# Side-chain changes in a nanobody against a Ralstonia pickettii cell wall hydrolase

The target is a cell wall hydrolase from Ralstonia pickettii, or possibly one domain of it.

Target sequence: MVLTTALLCMALNVYHEGRGEPTAGQVAIALTTMNRARHDSGKVCEVVMAEKQFSWTNRLVARRKDGWEIQHGAMPRDQKAWRKARVIATLALKGMLGDFTRGATHYHAKSVSPAWSKKMPRTFAYGNHVFYRHV

Starting nanobody, numbered sequentially along the chain: QVQLQESGGGLVQPGGSLRLSCAASGFIFEVLDMRWYRQAPGEEREFVAFISAVERTTNYADSVKGRFTISRDNGKNTLYLQMNSLKPEDTAVYFCVALYGRGRESWGQGTQVTVSS

A model of the two together, with the target as the first chain:
């Protein structure tokens, strides 16, 4: 499948990164993506597919002339979670979600401690993730 | 757009208690910052209480601190205001307000609270 819309890119990122997270954690992932895109929906797919930013994209997506090709293994299999991710993505792209992450642009799982996190202000934590803002 | 409906208002004696409810629909309730406002006849709307979406921090107008408690049940998409030690000056229409992106607000229709003998 070739991803050509910000909605599909955002929804896939929320679906894969938000697995096992409560709803507010999934919204925080969408808000972080919007903050990295500087609220420009035209940049959302670039942000989501940036090399080494989100592990689910590393071996399952390829850049094409008209979009990003994803392999079958990246396709959503949990239809309830996929519908929820699309709702969250729609609201994030429309600017209808308040930014309770305080401008977060980065996050990591609580189980890891990336070197970059030591130099960024922590702004928010929820579920299994910790969120940070670029200064 | 979020839809809000208040209930639980009524007539109560001074010193009594009421619990207001606000049912929310049409949005992801658990990510909404929520407020209660009130408006007495001939007066402007007055802030009463606030509860944040995720961190559930609360804030109250000085006039209600210690007497009123704001709370939420995300499983039921419902905001509450527990009002204790009610006084005649608490008589007003109480409004539930949702806050979301880009400064958007949604207001309920209001529920009347009357504190009188």
């Amino acid at each position: 499948m070739v991803l050509t819309t910000a909605l599909l890119c955002m929804a896939l990122n929320v679906y894969h990164e938000g697995r096992g997270e409560p709803t507010a954690g999934q919204v925080a992932i969408a808000l972080t993506t919007m903050n990295r895109a500087r609220h420009d929906s035209g940049k959302v797919c670039e942000v989501v597919m940036a090399e080494k930013q989100f592990s689910w994209t590393n071996r399952l997506v390829a850049r094409r002339k008209d979009g990003w090709e994803i392999q079958h293994g990246a396709m959503p299999r949990d239809q309830k979670a996929w519908r929820k991710a699309r709702v969250i993505a729609t609201l994030a792209l429309k600017g209808m979600l308040g930014d309770f992450t305080r401008g977060a642009t980065h996050y990591h799982a609580k189980s890891v401690s990336p070197a970059w996190s030591k130099k960024m202000p922590r702004t928010f934590a929820y579920g299994n993730h910790v969120f940070y803002r670029h200064v | 757009q979020v839809q809000l409906q208040e209930s639980g208002g009524g007539l109560v004696q001074p010193g009594g208690s009421l619990r207001l409810s606000c049912a929310a629909s049409g949005f992801i309730f658990e990510v909404l910052d929520m407020r209660w406002y009130r408006q007495a006849p001939g007066e402007e709307r007055e802030f009463v209480a606030f509860i944040s979406a995720v961190e559930r921090t609360t804030n109250y107008a000085d006039s209600v601190k210690g007497r009123f408690t704001i709370s939420r049940d995300n499983g039921k998409n419902t905001l509450y205001l527990q009002m204790n030690s009610l006084k005649p000056e608490d008589t007003a229409v109480y409004f539930c307000v949702a806050l979301y992106g880009r400064g958007r607000e949604s207001w309920g229709q209001g529920t009347q609270v009357t504190v009188s003998s």

All structures and outcomes are computed rather than measured, with each change scored in silico.

## Trial 1: Asp33 to Ala

The binder's Asp33, in CDR1, has no stable contact with the target. Changing it to Ala is predicted to be beneficial, and the variant becomes the best design so far.

Ala33 makes no stable contact either. Elsewhere, the binder's Arg104 settles against target Met96, while its Glu30 loses a hydrogen bond to target Thr23. The effect is presumably indirect, and the contacts do not explain it.

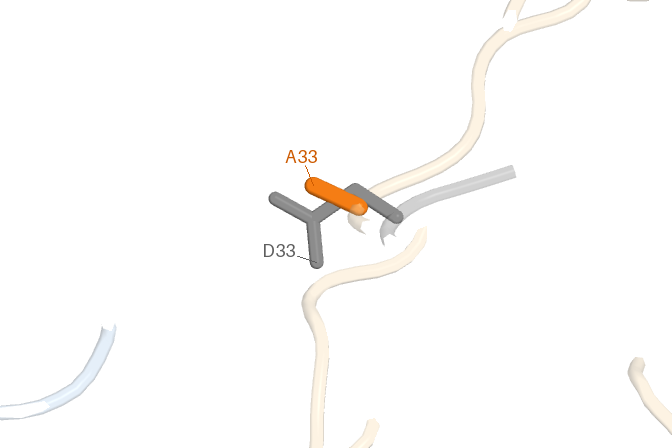
Asp33 to Ala, with the old side chain gray and the new one orange; target residues, blue in these close-ups, are too distant to appear. In every panel, a dashed line is a polar contact in that particular model; the text goes by what most predictions agree on, which may be fewer bonds.

## Trial 2: Phe27 to Trp

Phe27, in CDR1, rests on a hydrophobic patch formed by target Leu91, Met96 and Leu97. With Trp here, the design underperforms in silico, so Phe stays.

Trp27 keeps Leu91 and Met96 but misses Leu97. The binder's Ile28 also leaves Leu91, and its Gly101 loses a backbone hydrogen bond to Met96. The larger ring may crowd this patch and displace its neighbors.

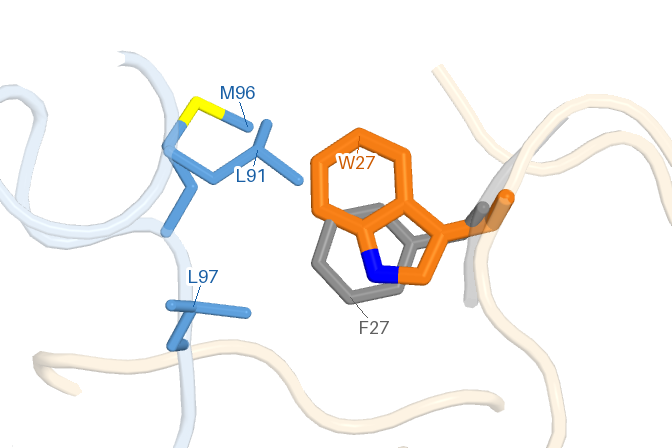
Phe27 to Trp, beside target Leu91, Met96 and Leu97.

## Trial 3: Gly101 to Arg

Gly101, in CDR3, forms a backbone-to-backbone hydrogen bond with target Met96. The change to Arg is predicted to be neutral and is not adopted.

Arg101 retains the bond and lies along target Met96, Leu97 and Gly98. Meanwhile, the binder's Phe27 leaves its patch for target Lys84, Val87 and Ile88. The gains and losses may roughly cancel.

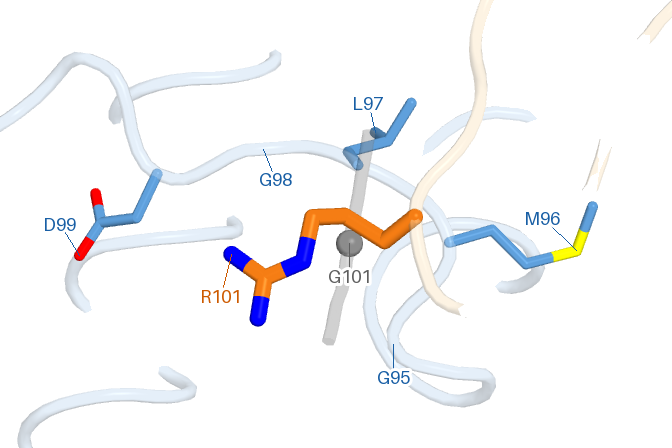
Gly101 to Arg, with the target loop from Gly95 to Asp99.

## Trial 4: Phe27 to Trp and Gly101 to Arg

This trial combines the two preceding changes, replacing the ring that lies on target Leu91, Met96 and Leu97 and the glycine bonded to Met96. The pair is superior by the score, and both changes enter the best design so far.

Arg101 again covers target Met96, Leu97 and Gly98, while Trp27 occupies a helical surface made of Thr23, Lys84, Val87 and Ile88. The binder's Glu30 gains a hydrogen bond to target Tyr126, and its Arg102 gains one to the backbone of Lys94. Binder Glu55 loses contact with target Phe124, and binder Arg102 and Arg104 lose theirs with Gly95.

Neither change helps alone. Arg101 probably steers residue 27 toward the second site, where the broader indole can also reach Thr23.

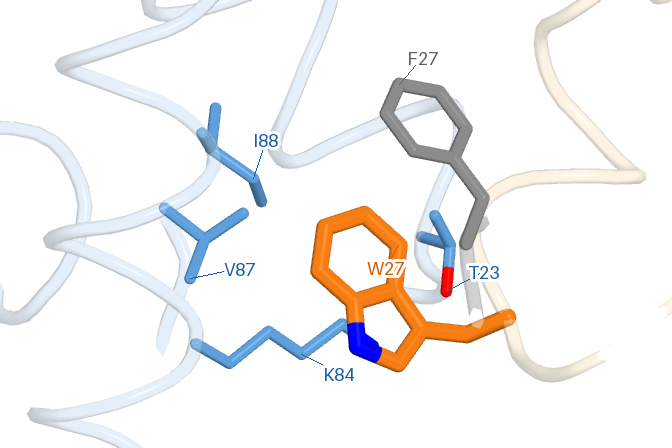
Phe27 to Trp, with the old binder overlaid on the new pose, near target Thr23, Lys84, Val87 and Ile88.

## Trial 5: Ala53 to Pro

Ala53, in CDR2, makes no lasting contact with the target. Pro at this position is expected to hurt severely, and the change is discarded.

Pro53 does touch target Phe100, so the contacts alone do not account for the result. Proline restricts the backbone and removes an amide hydrogen, which may strain the loop carrying the binder's Val54 and Glu55.

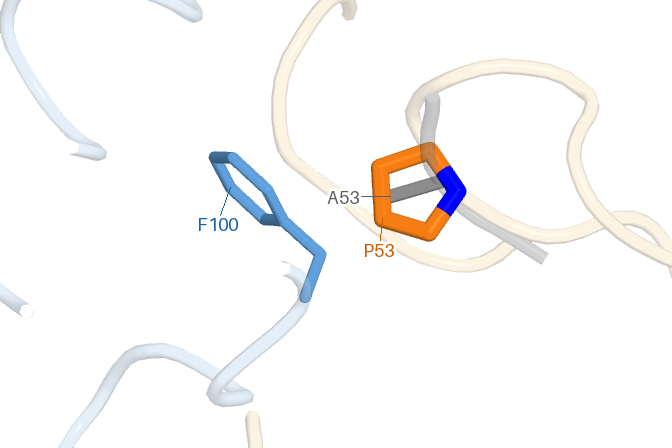
Ala53 to Pro, next to target Phe100.

## Trial 6: Arg104 to Tyr

Arg104, in CDR3, leans on target Met96. The Tyr variant is expected to be a weaker binder, so Arg is retained.

Tyr104 still touches Met96, and binder Val31 and Tyr100 gain contacts with target Thr23 and Leu91, respectively. However, Arg101 loses its backbone bond to Met96 and its packing against Leu97 and Gly98. The rigid ring seems to shift CDR3 at a cost the new contacts cannot repay.

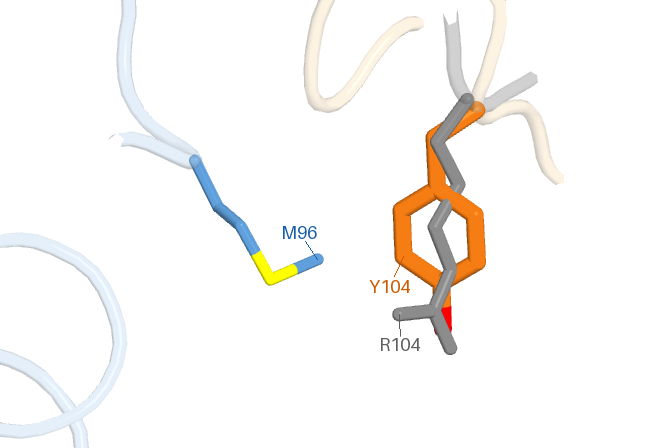
Arg104 to Tyr, beside target Met96.

## Trial 7: Tyr100 to His

The binder's Tyr100, also in CDR3, presses against target Met96. Replacing it with His is predicted to be strongly deleterious, and Tyr stays.

The variant has no reliably modelled pose from which to read contacts. A smaller, more polar ring may be a poor partner for methionine, or may support CDR3 less well.

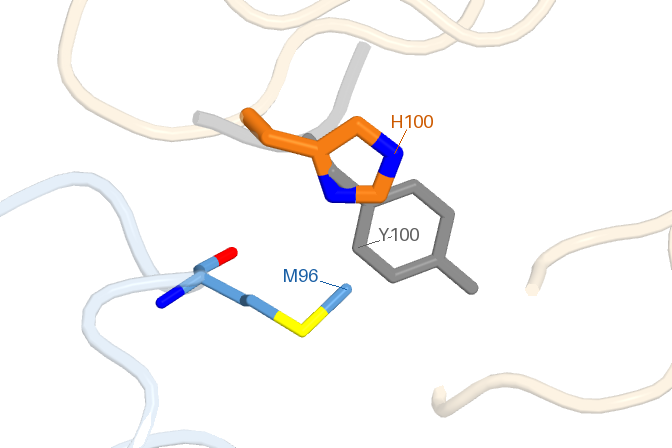
Tyr100 to His in the binder, near target Met96.

## Trial 8: Arg102 to Phe

The binder's Arg102, in CDR3, hydrogen-bonds to the backbone of target Lys94 and lies against Met96. With Phe instead, the design is far inferior by the score and is set aside.

No dependable placement on the target emerges. Lys94 ends a helix, where exposed backbone carbonyls typically welcome a positively charged donor. A phenyl ring cannot supply one, which may explain the loss.

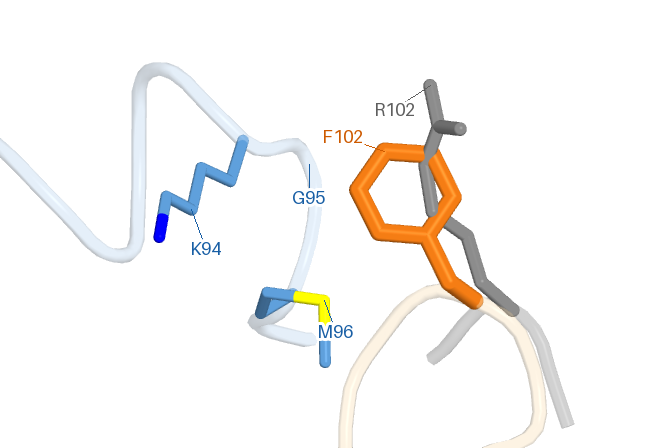
Binder Arg102 to Phe, with the variant overlaid on the earlier design's pose, near target Lys94, Gly95 and Met96.

## Trial 9: Val31 to Met

Val31, in CDR1, nestles among target Ala24, Val27 and Phe100. The Met variant underperforms badly in silico, so Val remains.

Its pose is too uncertain to interpret. Both side chains are hydrophobic, which points to shape as the likely problem: a recess that suits compact valine may have no room for a longer chain.

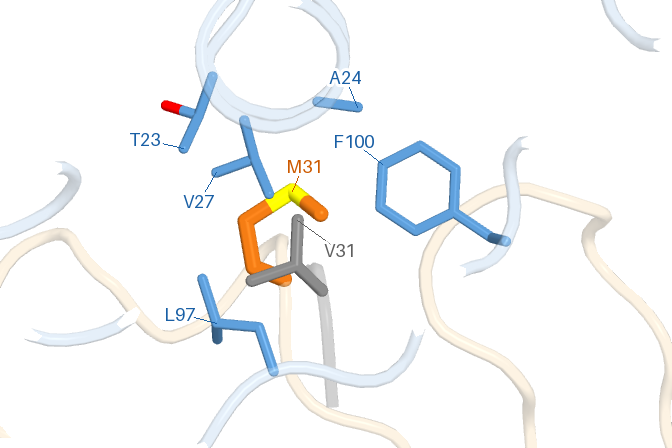
Val31 to Met, among target Thr23, Ala24, Val27, Leu97 and Phe100.

## Trial 10: Glu55 to Trp

Glu55, in CDR2, forms a salt bridge with the target's Arg102. Changing it to Trp is expected to help, and this variant takes over as the best design so far.

Trp55 packs against target Phe100, Arg102 and Phe124 and hydrogen-bonds to the backbone of Phe100. The binder's Glu30 also regains its bond to Thr23. An indole can meet both aromatic rings and arginine while donating a hydrogen bond, which plausibly outweighs a salt bridge competing with water.

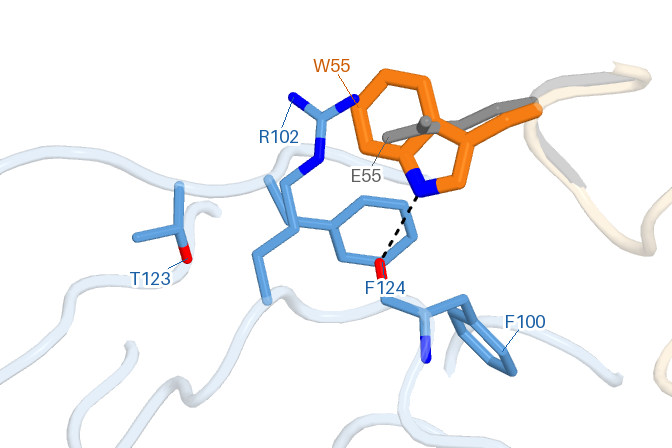
Glu55 to Trp, with target Phe100, Arg102, Thr123 and Phe124.

## Trial 11: Arg101 to Gly

The binder's Arg101 covers target Met96, Leu97 and Gly98 and bonds to the Met96 backbone. Reverting it to Gly is expected to give a much weaker binder, so Arg is kept.

The backbone bond survives, but the side-chain packing disappears, and the binder's Arg102 slips from target Met96 to Gly95. Together with trials 3 and 4, this suggests that the packing of Arg101 pays off when Trp occupies position 27.

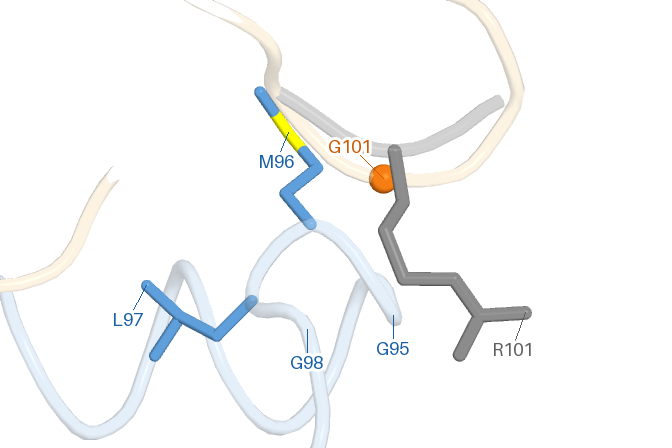
Arg101 to Gly, along target Gly95, Met96, Leu97 and Gly98.

## Trial 12: Arg102 to Phe with Trp55 present

The change from trial 8 is now made in the design carrying Trp55, where binder Arg102 still engages the target's Lys94 backbone and Met96. Phe is again predicted to be highly deleterious and is dropped.

As before, no trustworthy pose is found. The added packing in CDR2 apparently cannot compensate for losing this arginine.

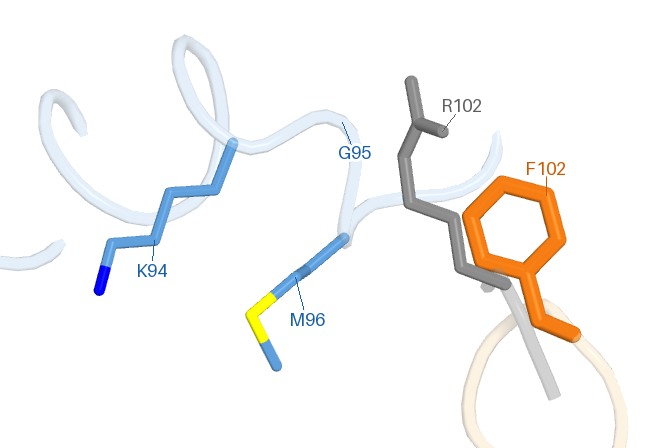
Binder Arg102 to Phe, beside target Lys94, Gly95 and Met96.

## Trial 13: Trp55 to Asp

Trp55 contacts target Phe100, Arg102 and Phe124 and bonds to the Phe100 backbone. The Asp variant is inferior by the score, leaving Trp in place.

Asp55 forms a salt bridge with target Arg102 but gives up the indole's packing and hydrogen bond. The binder's Glu30 trades its bond to Thr23 for contact with Ala24. Both acids tried here rank below Trp, suggesting that this surface rewards coverage more than charge pairing.

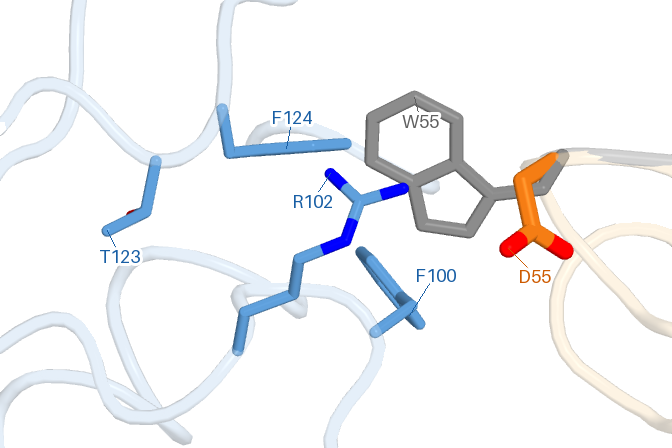
Trp55 to Asp, with target Phe100, Arg102, Thr123 and Phe124.

## Trial 14: Trp27 to Phe and Val54 to Ile

Trp27 sits on target Thr23, Lys84, Val87 and Ile88, while Val54, in CDR2, meets target Phe100, Phe124 and Tyr126. Changing them to Phe and Ile, respectively, is expected to hurt considerably, and neither change is carried forward.

Phe27 no longer reaches Thr23, and Ile54 misses Tyr126. The binder's Glu30 exchanges its Thr23 bond for contact with Ala24, and its Arg102 leaves Met96. The fit appears to loosen at several points, but the cost cannot be assigned to either change alone.

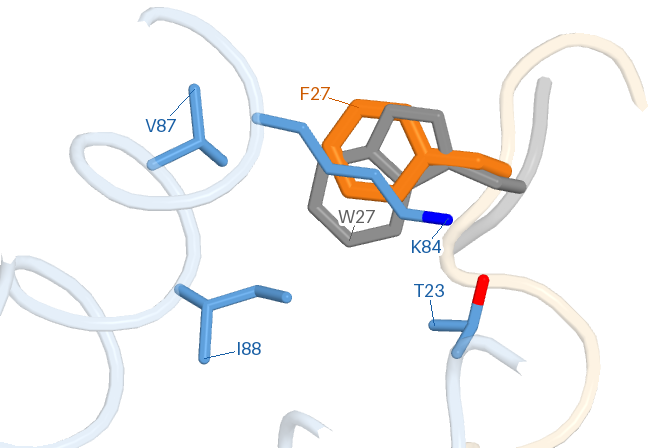
Trp27 to Phe, near target Thr23, Lys84, Val87 and Ile88.

## Trial 15: Tyr100 to Phe

The binder's Tyr100 rests against target Met96, and Phe removes only its hydroxyl. The change is predicted to be neutral, so the best design so far keeps Tyr.

The new ring preserves the Met96 contact. Given the result with His, the six-membered hydrophobic ring probably matters, while the hydroxyl seems dispensable.

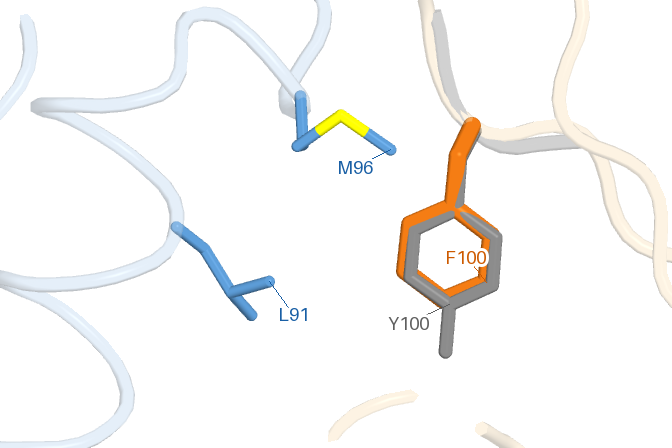
Tyr100 to Phe in the binder, with target Leu91 and Met96.

## The final design

The best design overall comes from trial 10 and carries Phe27 to Trp, Asp33 to Ala, Glu55 to Trp and Gly101 to Arg. It far outperforms the starting nanobody in silico, and its interface is modelled with confidence.

Final sequence: QVQLQESGGGLVQPGGSLRLSCAASGWIFEVLAMRWYRQAPGEEREFVAFISAVWRTTNYADSVKGRFTISRDNGKNTLYLQMNSLKPEDTAVYFCVALYRRGRESWGQGTQVTVSS

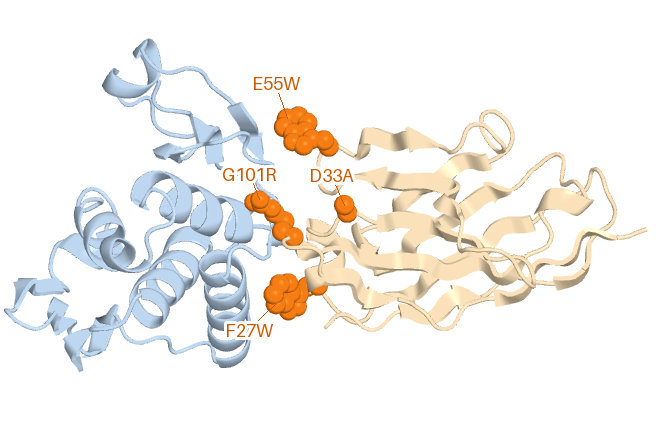
The final complex, with the target pale blue, the binder pale orange and the side chains that differ from the start as orange spheres.

## What this target wants from a binder

Around target Met96, the predictions favor a CDR3 with Tyr or Phe at position 100 and Arg at 101, 102 and 104. All four touch Met96, and residues 101 and 102 also hydrogen-bond to the target backbone.

On the target's helices, they favor Trp27 in CDR1, provided Arg101 accompanies it, and compact Val at 31. The binder's Ile28 covers Leu91 and its Glu30 bonds to Thr23, Ala24 and Tyr126, though neither was varied. Ala is preferred to Asp at binder position 33, despite making no direct contact.

At the aromatic surface of target Phe100, Phe124 and Tyr126, the favored CDR2 has Trp55 alongside Val54, although Val54 was never tested in isolation.

The predictions argue against Met31, Pro53, an acid at 55, His100, Phe102 and Tyr104 in the binder, and against separating Trp27 from Arg101. Overall, they favor close packing that preserves the hydrogen bonds to the target's backbone.